Designing a minibinder against a DUF503 domain-containing protein

An exposed beta sheet poses a mixed chemical problem: nonpolar side chains lie among charged ones and backbone groups, and a binder that covers any of them must pay for displacing their water. Here the sheet belonged to a DUF503 domain-containing protein from Desulfobotulus, and a 71-residue minibinder met it with two helices and an N-terminal loop. All structures and outcomes were computed, reflecting predicted interface quality with no support from experiment.

Target sequence: MKNQRLPKGKGMVCAVGVLVFRIHGCRSLKEKRGAIRPVISKLKNHFNAAIAEVASQDIYQRAEIGFSLVGNETGHVNAMADSLMGMADSFAGVELVDSDFEIFHYSEF

Starting binder: VLRRRSGLGGFETLEDELAYLAELLRILSIQAEEADSEDERAIAETHYQIVFAQYRRVARRIANGEVSANQ

Backbone model:
């Protein structure tokens, strides 16, 4: 099904967003990676999304995770972003303290 | 950290728009680097090309002496 998301429909819709997590009581970067890596892996397993830590890499108790989504309709991309942020808020051991995203339309021609 | 702005408009100056687009490009390049699959990398790279095209348009307008971000 992957090949049908780009060349079809009303053009391309993209979202980029950020998830900000607090890792309470985290005392090392190794401990932080152990808390955050499973979050990233589970989100990648559930969504067709590009996901990585994009800022605050050297701060023990804070992780800023960027995500990007692609689809052929605004409503679909919105629903995926909302679902991703909802799942991000459900992990034990980390607290989602902020999230936001912005939608881009390639087909403005 | 990234906050929602109208990424294709809503800036007062072109320099502010360029800085926002540069931050998006930075985020997208990290996502492409950290991708675990070709499908994941394609998502990041496709979005990067869209944002980069806009970045170049804004940079050209600045080089031509424009200040306001009106399209």

Each variant was made from, and compared with, the best design so far, called the template. Mutations always refer to the binder.

1. R5Y/Q31K scored far below the template. Binder Gln31, in helix 1, had hydrogen-bonded to target Ser68 and the Gly66 backbone, while loop residue Arg5 had no stable partner. The variant could not be placed reliably. Burying a lysine charge against the sheet was a plausible cause, though the two mutations were not tested separately here.

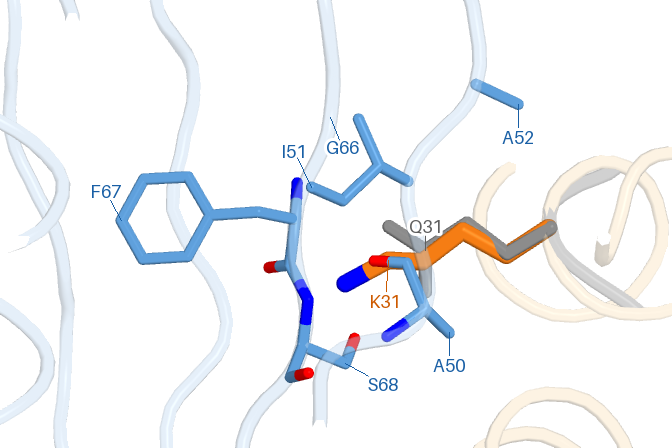
Q31K overlaid on the earlier pose near target Gly66 and Ser68, with the old side chain gray, the new orange and target residues blue. Only one of the repeated predictions is pictured each time, with dashes for its possible hydrogen bonds; some don't hold up in repeat predictions, and the text doesn't count them.

2. Q31L/A53R scored far above the template and replaced it. Leu31 gave up glutamine's hydrogen bonds and lay against target Ala50, Ile51, Ala52, Gly66 and Phe67, while Arg53, in helix 2, only grazed target Tyr106. The binder shifted, bringing its Leu21 onto target Phe104 and its Leu28 onto target Val16. Leucine probably suited this largely nonpolar patch, although either mutation could have contributed.

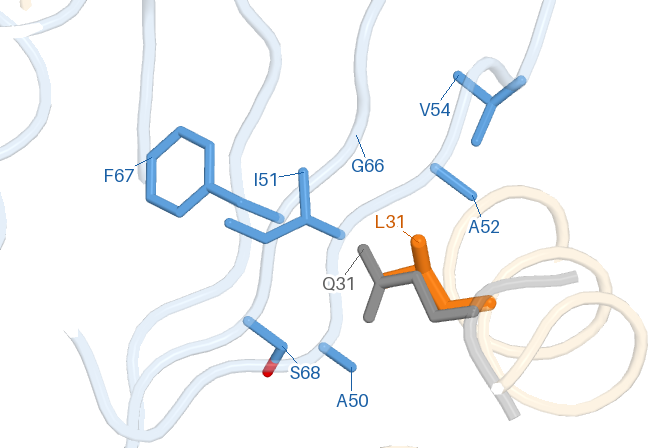
Q31L beside target Ala50, Ala52, Gly66 and Phe67.

3. With L28R, the design scored far below the template. Leu28, in helix 1, had rested on target Val16, and its replacement left no dependable binding mode. A long, charged side chain presumably could neither fit nor stay hydrated over this hydrophobic spot.

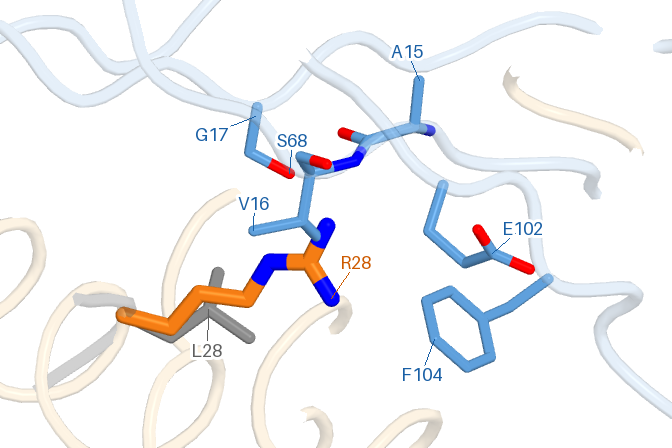
L28R overlaid on the earlier pose near target Val16 and Phe104.

4. V1E/R53A scored level with the template, which was retained. Valine and glutamate alike only brushed target Val97 and Asp98 from the binder's N-terminus, and Ala53 lost a marginal contact with target Tyr106. Since Arg53 appeared dispensable, Leu31 became the likelier source of the earlier gain.

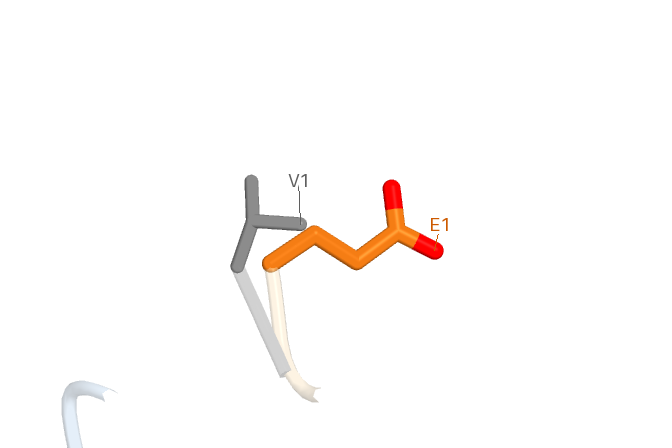
V1E, with no target residue near enough to draw.

5. R26V scored below the template. From helix 1, Arg26 had hydrogen-bonded to the backbone of target Val54, whereas valine made no lasting contact. Its short hydrocarbon side chain cannot supply that bond, which likely explained the decline, although contacts elsewhere also changed.

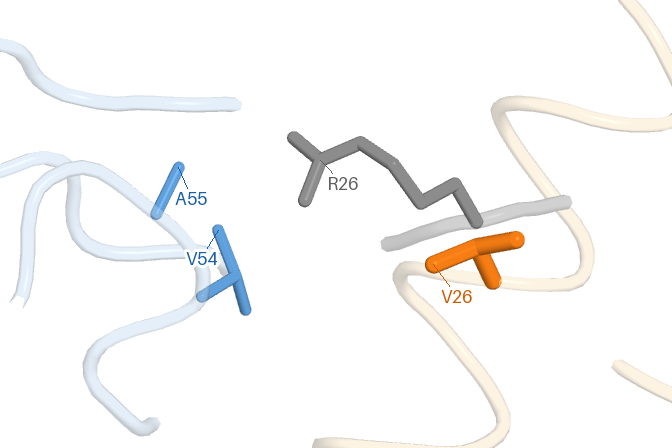
R26V beside target Val54 and Ala55.

6. The pair I27H/Q54M scored far below the template. Ile27, in helix 1, had covered target Val54, while Gln54, in helix 2, had no consistent partner. No trustworthy complex emerged. A polar ring in place of an aliphatic contact was the more obvious suspect, but its effect was not isolated.

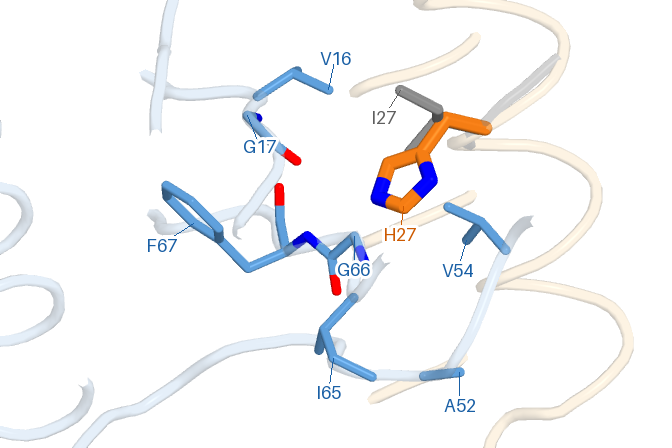
I27H overlaid on the earlier pose near target Val16, Val54 and Gly66.

7. I27M scored below the template. Met27 still reached target Val54, but binder Leu24 left target Val16 and binder Ile50 left target Phe104, while other contacts formed. Hydrophobicity alone seemed insufficient here: branched isoleucine may have seated the helices better than flexible methionine.

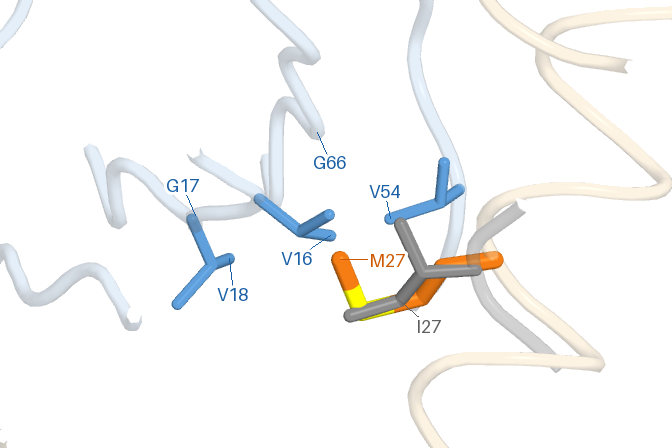
I27M beside target Val16, Val18 and Val54.

8. H47A scored above the template and was carried forward. His47, in helix 2, had touched target Cys14 and Val70 and hydrogen-bonded to target Ser68. Alanine kept only the Cys14 contact, while binder Leu2 and Arg4 gained contacts with target Asp100. A small side chain may have relieved crowding, or spared the cost of burying a polar ring, by enough to outweigh the lost bond.

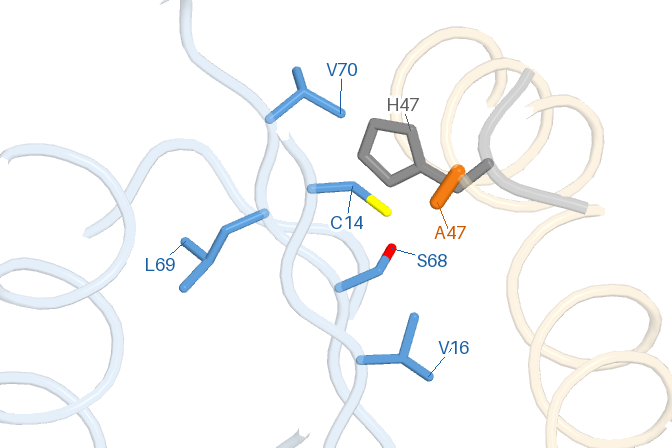
H47A beside target Cys14, Ser68 and Val70.

9. L31I/S37N scored on a par with the template and was not adopted. Ile31 covered much the same patch as leucine, trading target Ala52 and Ser68 for Val54. Binder loop position 37 stayed out of contact. The patch apparently accepted either shape of aliphatic side chain.

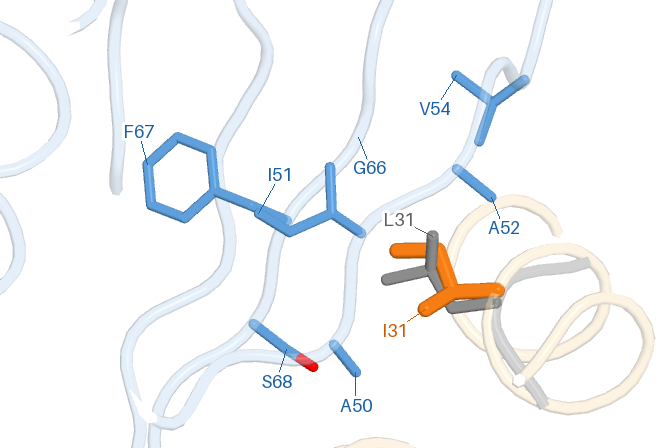
L31I beside target Ala50, Val54, Gly66 and Phe67.

10. L2K left the score essentially unchanged. Leu2 had lain against target Gly17, Val18 and Asp100, whereas lysine merely skimmed target Asp98 and Ser99. The salt bridge from binder Arg5 to target Glu102 also vanished, suggesting that these loop contacts contributed little.

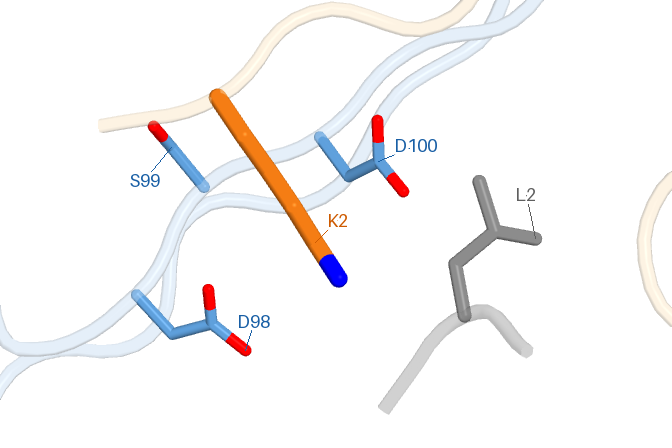
L2K near target Asp98, Ser99 and Asp100, with the old binder overlaid on the new pose.

11. R53A, now on its own, scored level with the template. Arg53 had by this stage formed a hydrogen bond to target Tyr106; alanine lost the bond but still touched that residue. This again pointed to Leu31 as the useful half of variant 2.

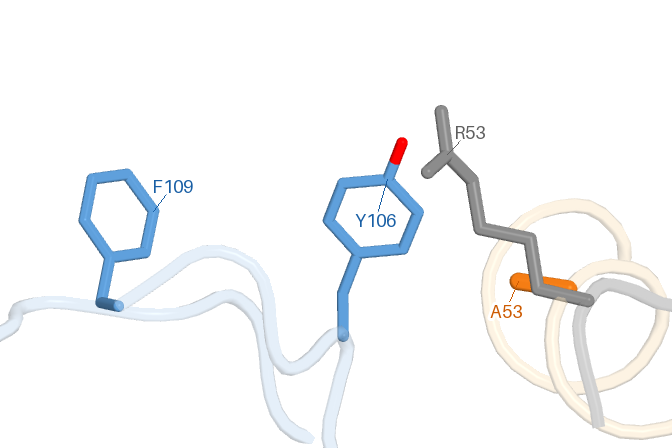
R53A beside target Tyr106 and Phe109.

12. R4Q/R57I scored about the same as the template. Neutral Gln4 lost the salt bridge to target Asp100, and binder Arg5 parted from target Glu102. Position 57, in helix 2, had no partner before or after. Ion pairs on a loop compete with water and restrict motion, which may explain their small net value.

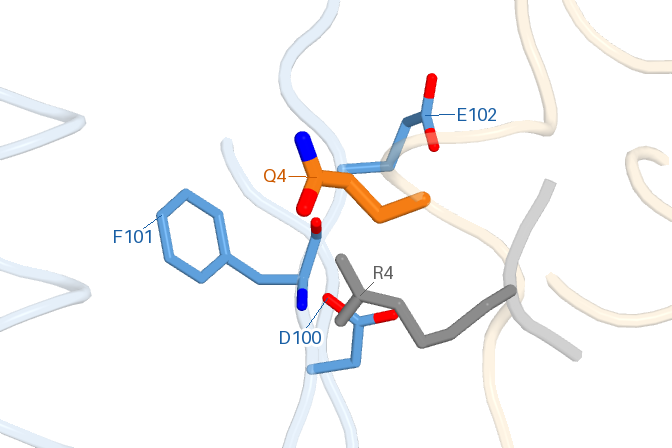
R4Q near target Asp100 and Glu102, with the old binder overlaid on the new pose.

13. With A44M, the design scored below the template. Ala44, in helix 2, had hardly reached target Ala50 and Ser68, and methionine pressed against both. However, binder Glu40 lost its hydrogen bond to the target Ile51 backbone, and binder Ile43 left target Ala50. The added bulk probably wedged its neighbours away from the sheet.

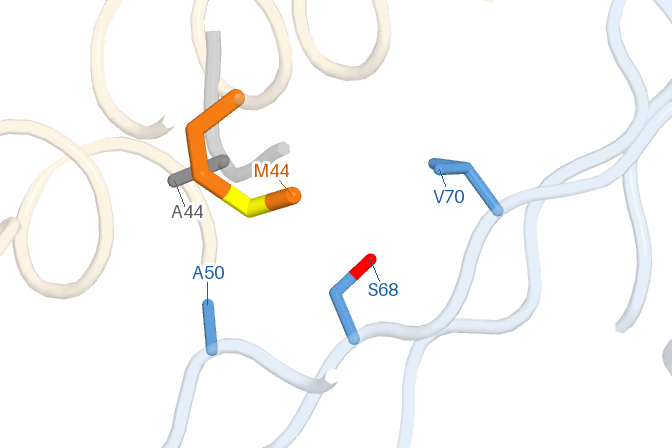
A44M beside target Ala50, Ser68 and Val70.

14. A47G roughly matched the template's score. Alanine's contact with target Cys14 gave way to glancing contacts with target Cys14, Ser68 and Val70. That even glycine served suggested that smallness mattered more here than anything the methyl group touched.

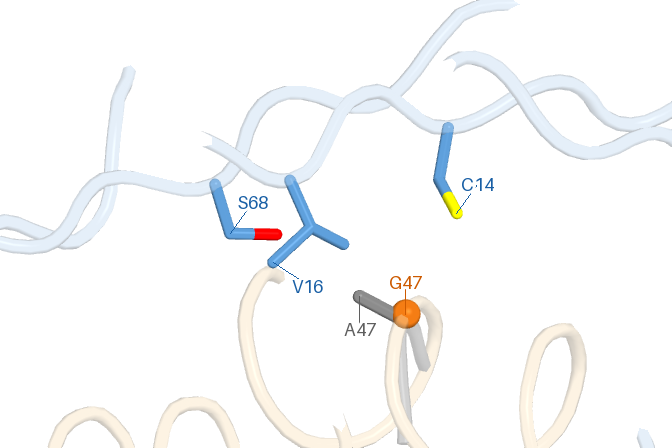
A47G beside target Cys14, Val16 and Ser68.

15. For R4N/I43V, the score stayed near the template's. Asn4 lost the salt bridge to target Asp100. In helix 2, Val43 no longer reached target Asn48 but retained target Ala49, Ala50, Leu69 and Val70, so a shorter branched side chain seemed adequate.

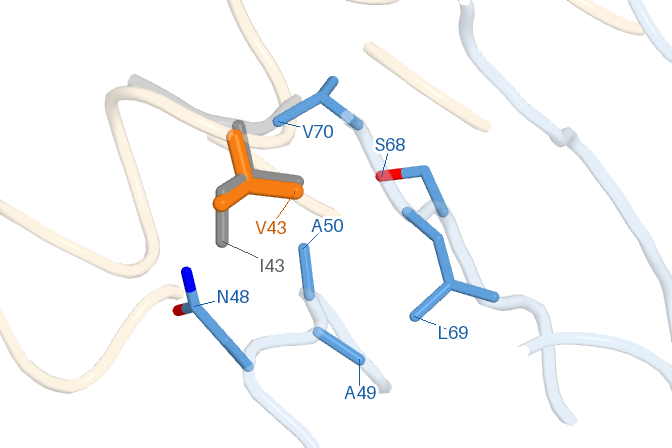
I43V beside target Ala49, Ala50, Leu69 and Val70.

16. R5Y alone scored level with the template. Arginine's salt bridge to target Glu102 disappeared, and tyrosine found no stable partner. This tolerance implicated Q31K in the collapse of variant 1, although the template had changed since then.

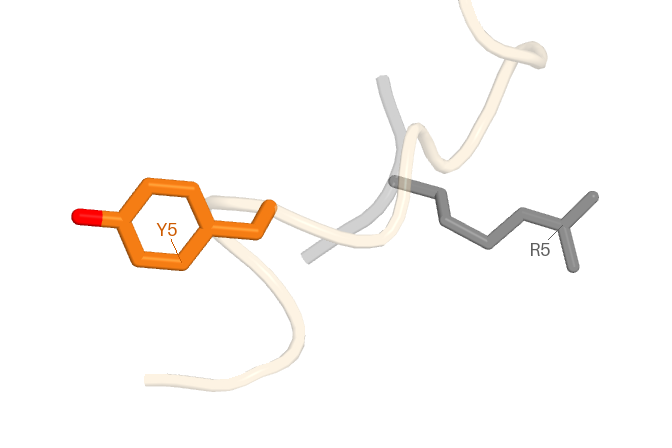
R5Y, with the old binder overlaid on the new pose and no target residue near enough to draw.

17. R5Y/E40A scored on a par with the template, which stayed in place. Tyr5 was again unengaged. Ala40, in helix 2, still touched target Ala50 but lost glutamate's salt bridge to target Lys44 and its hydrogen bond to the target Ile51 backbone. A new bridge from binder Arg3 to target Asp98 might have compensated, but the contacts did not clearly explain the result. Losing that hydrogen bond thus seemed insufficient to account for variant 13.

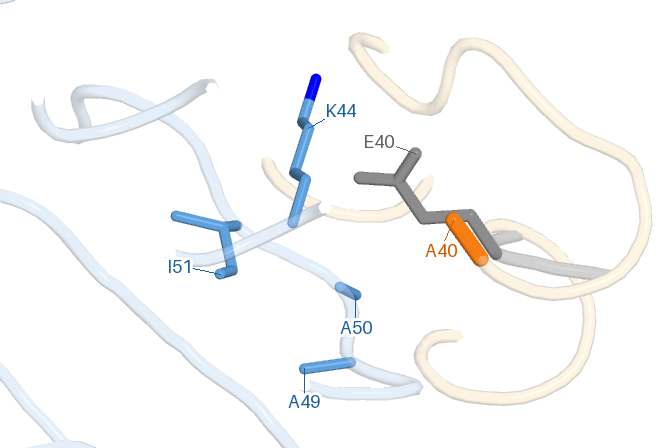
E40A beside target Lys44, Ala50 and Ile51.

The best design was variant 8, which carried Q31L/H47A/A53R and scored far above the starting binder, with a confidently predicted interface.

Final binder: VLRRRSGLGGFETLEDELAYLAELLRILSILAEEADSEDERAIAETAYQIVFRQYRRVARRIANGEVSANQ

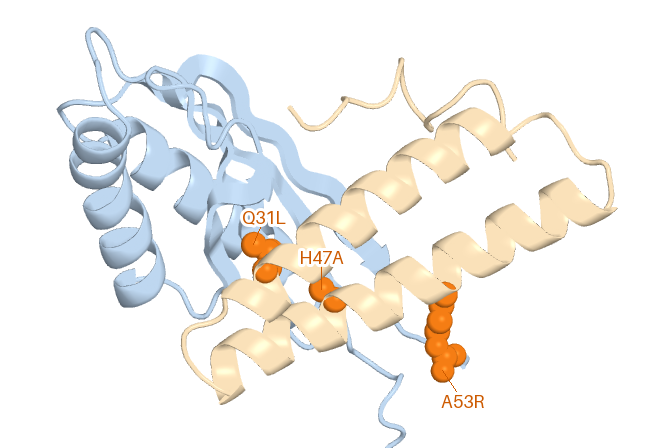
The final complex, with the target pale blue, the binder pale orange and the side chains changed by Q31L/H47A/A53R as orange spheres.

The predictions favored a closely fitting aliphatic face on binder helix 1: leucine or isoleucine at 31 over target Ala50, Gly66 and Phe67, leucine at 28 on target Val16, and isoleucine at 27 on target Val54. Alongside these, they preferred binder Arg26, which hydrogen-bonded to the target backbone. On helix 2, they favored small residues facing the sheet, alanine at 44 and alanine or glycine at 47, with isoleucine or valine at 43.

For predicted binding, the changes to avoid were positive charge at binder position 28 and probably 31, methionine and probably histidine at 27, valine at 26, and bulk at 44 or 47. The tested N-terminal positions, Glu40 and Arg53 of the binder tolerated replacement, so their salt bridges and hydrogen bonds appeared to matter less than the nonpolar fit against the sheet.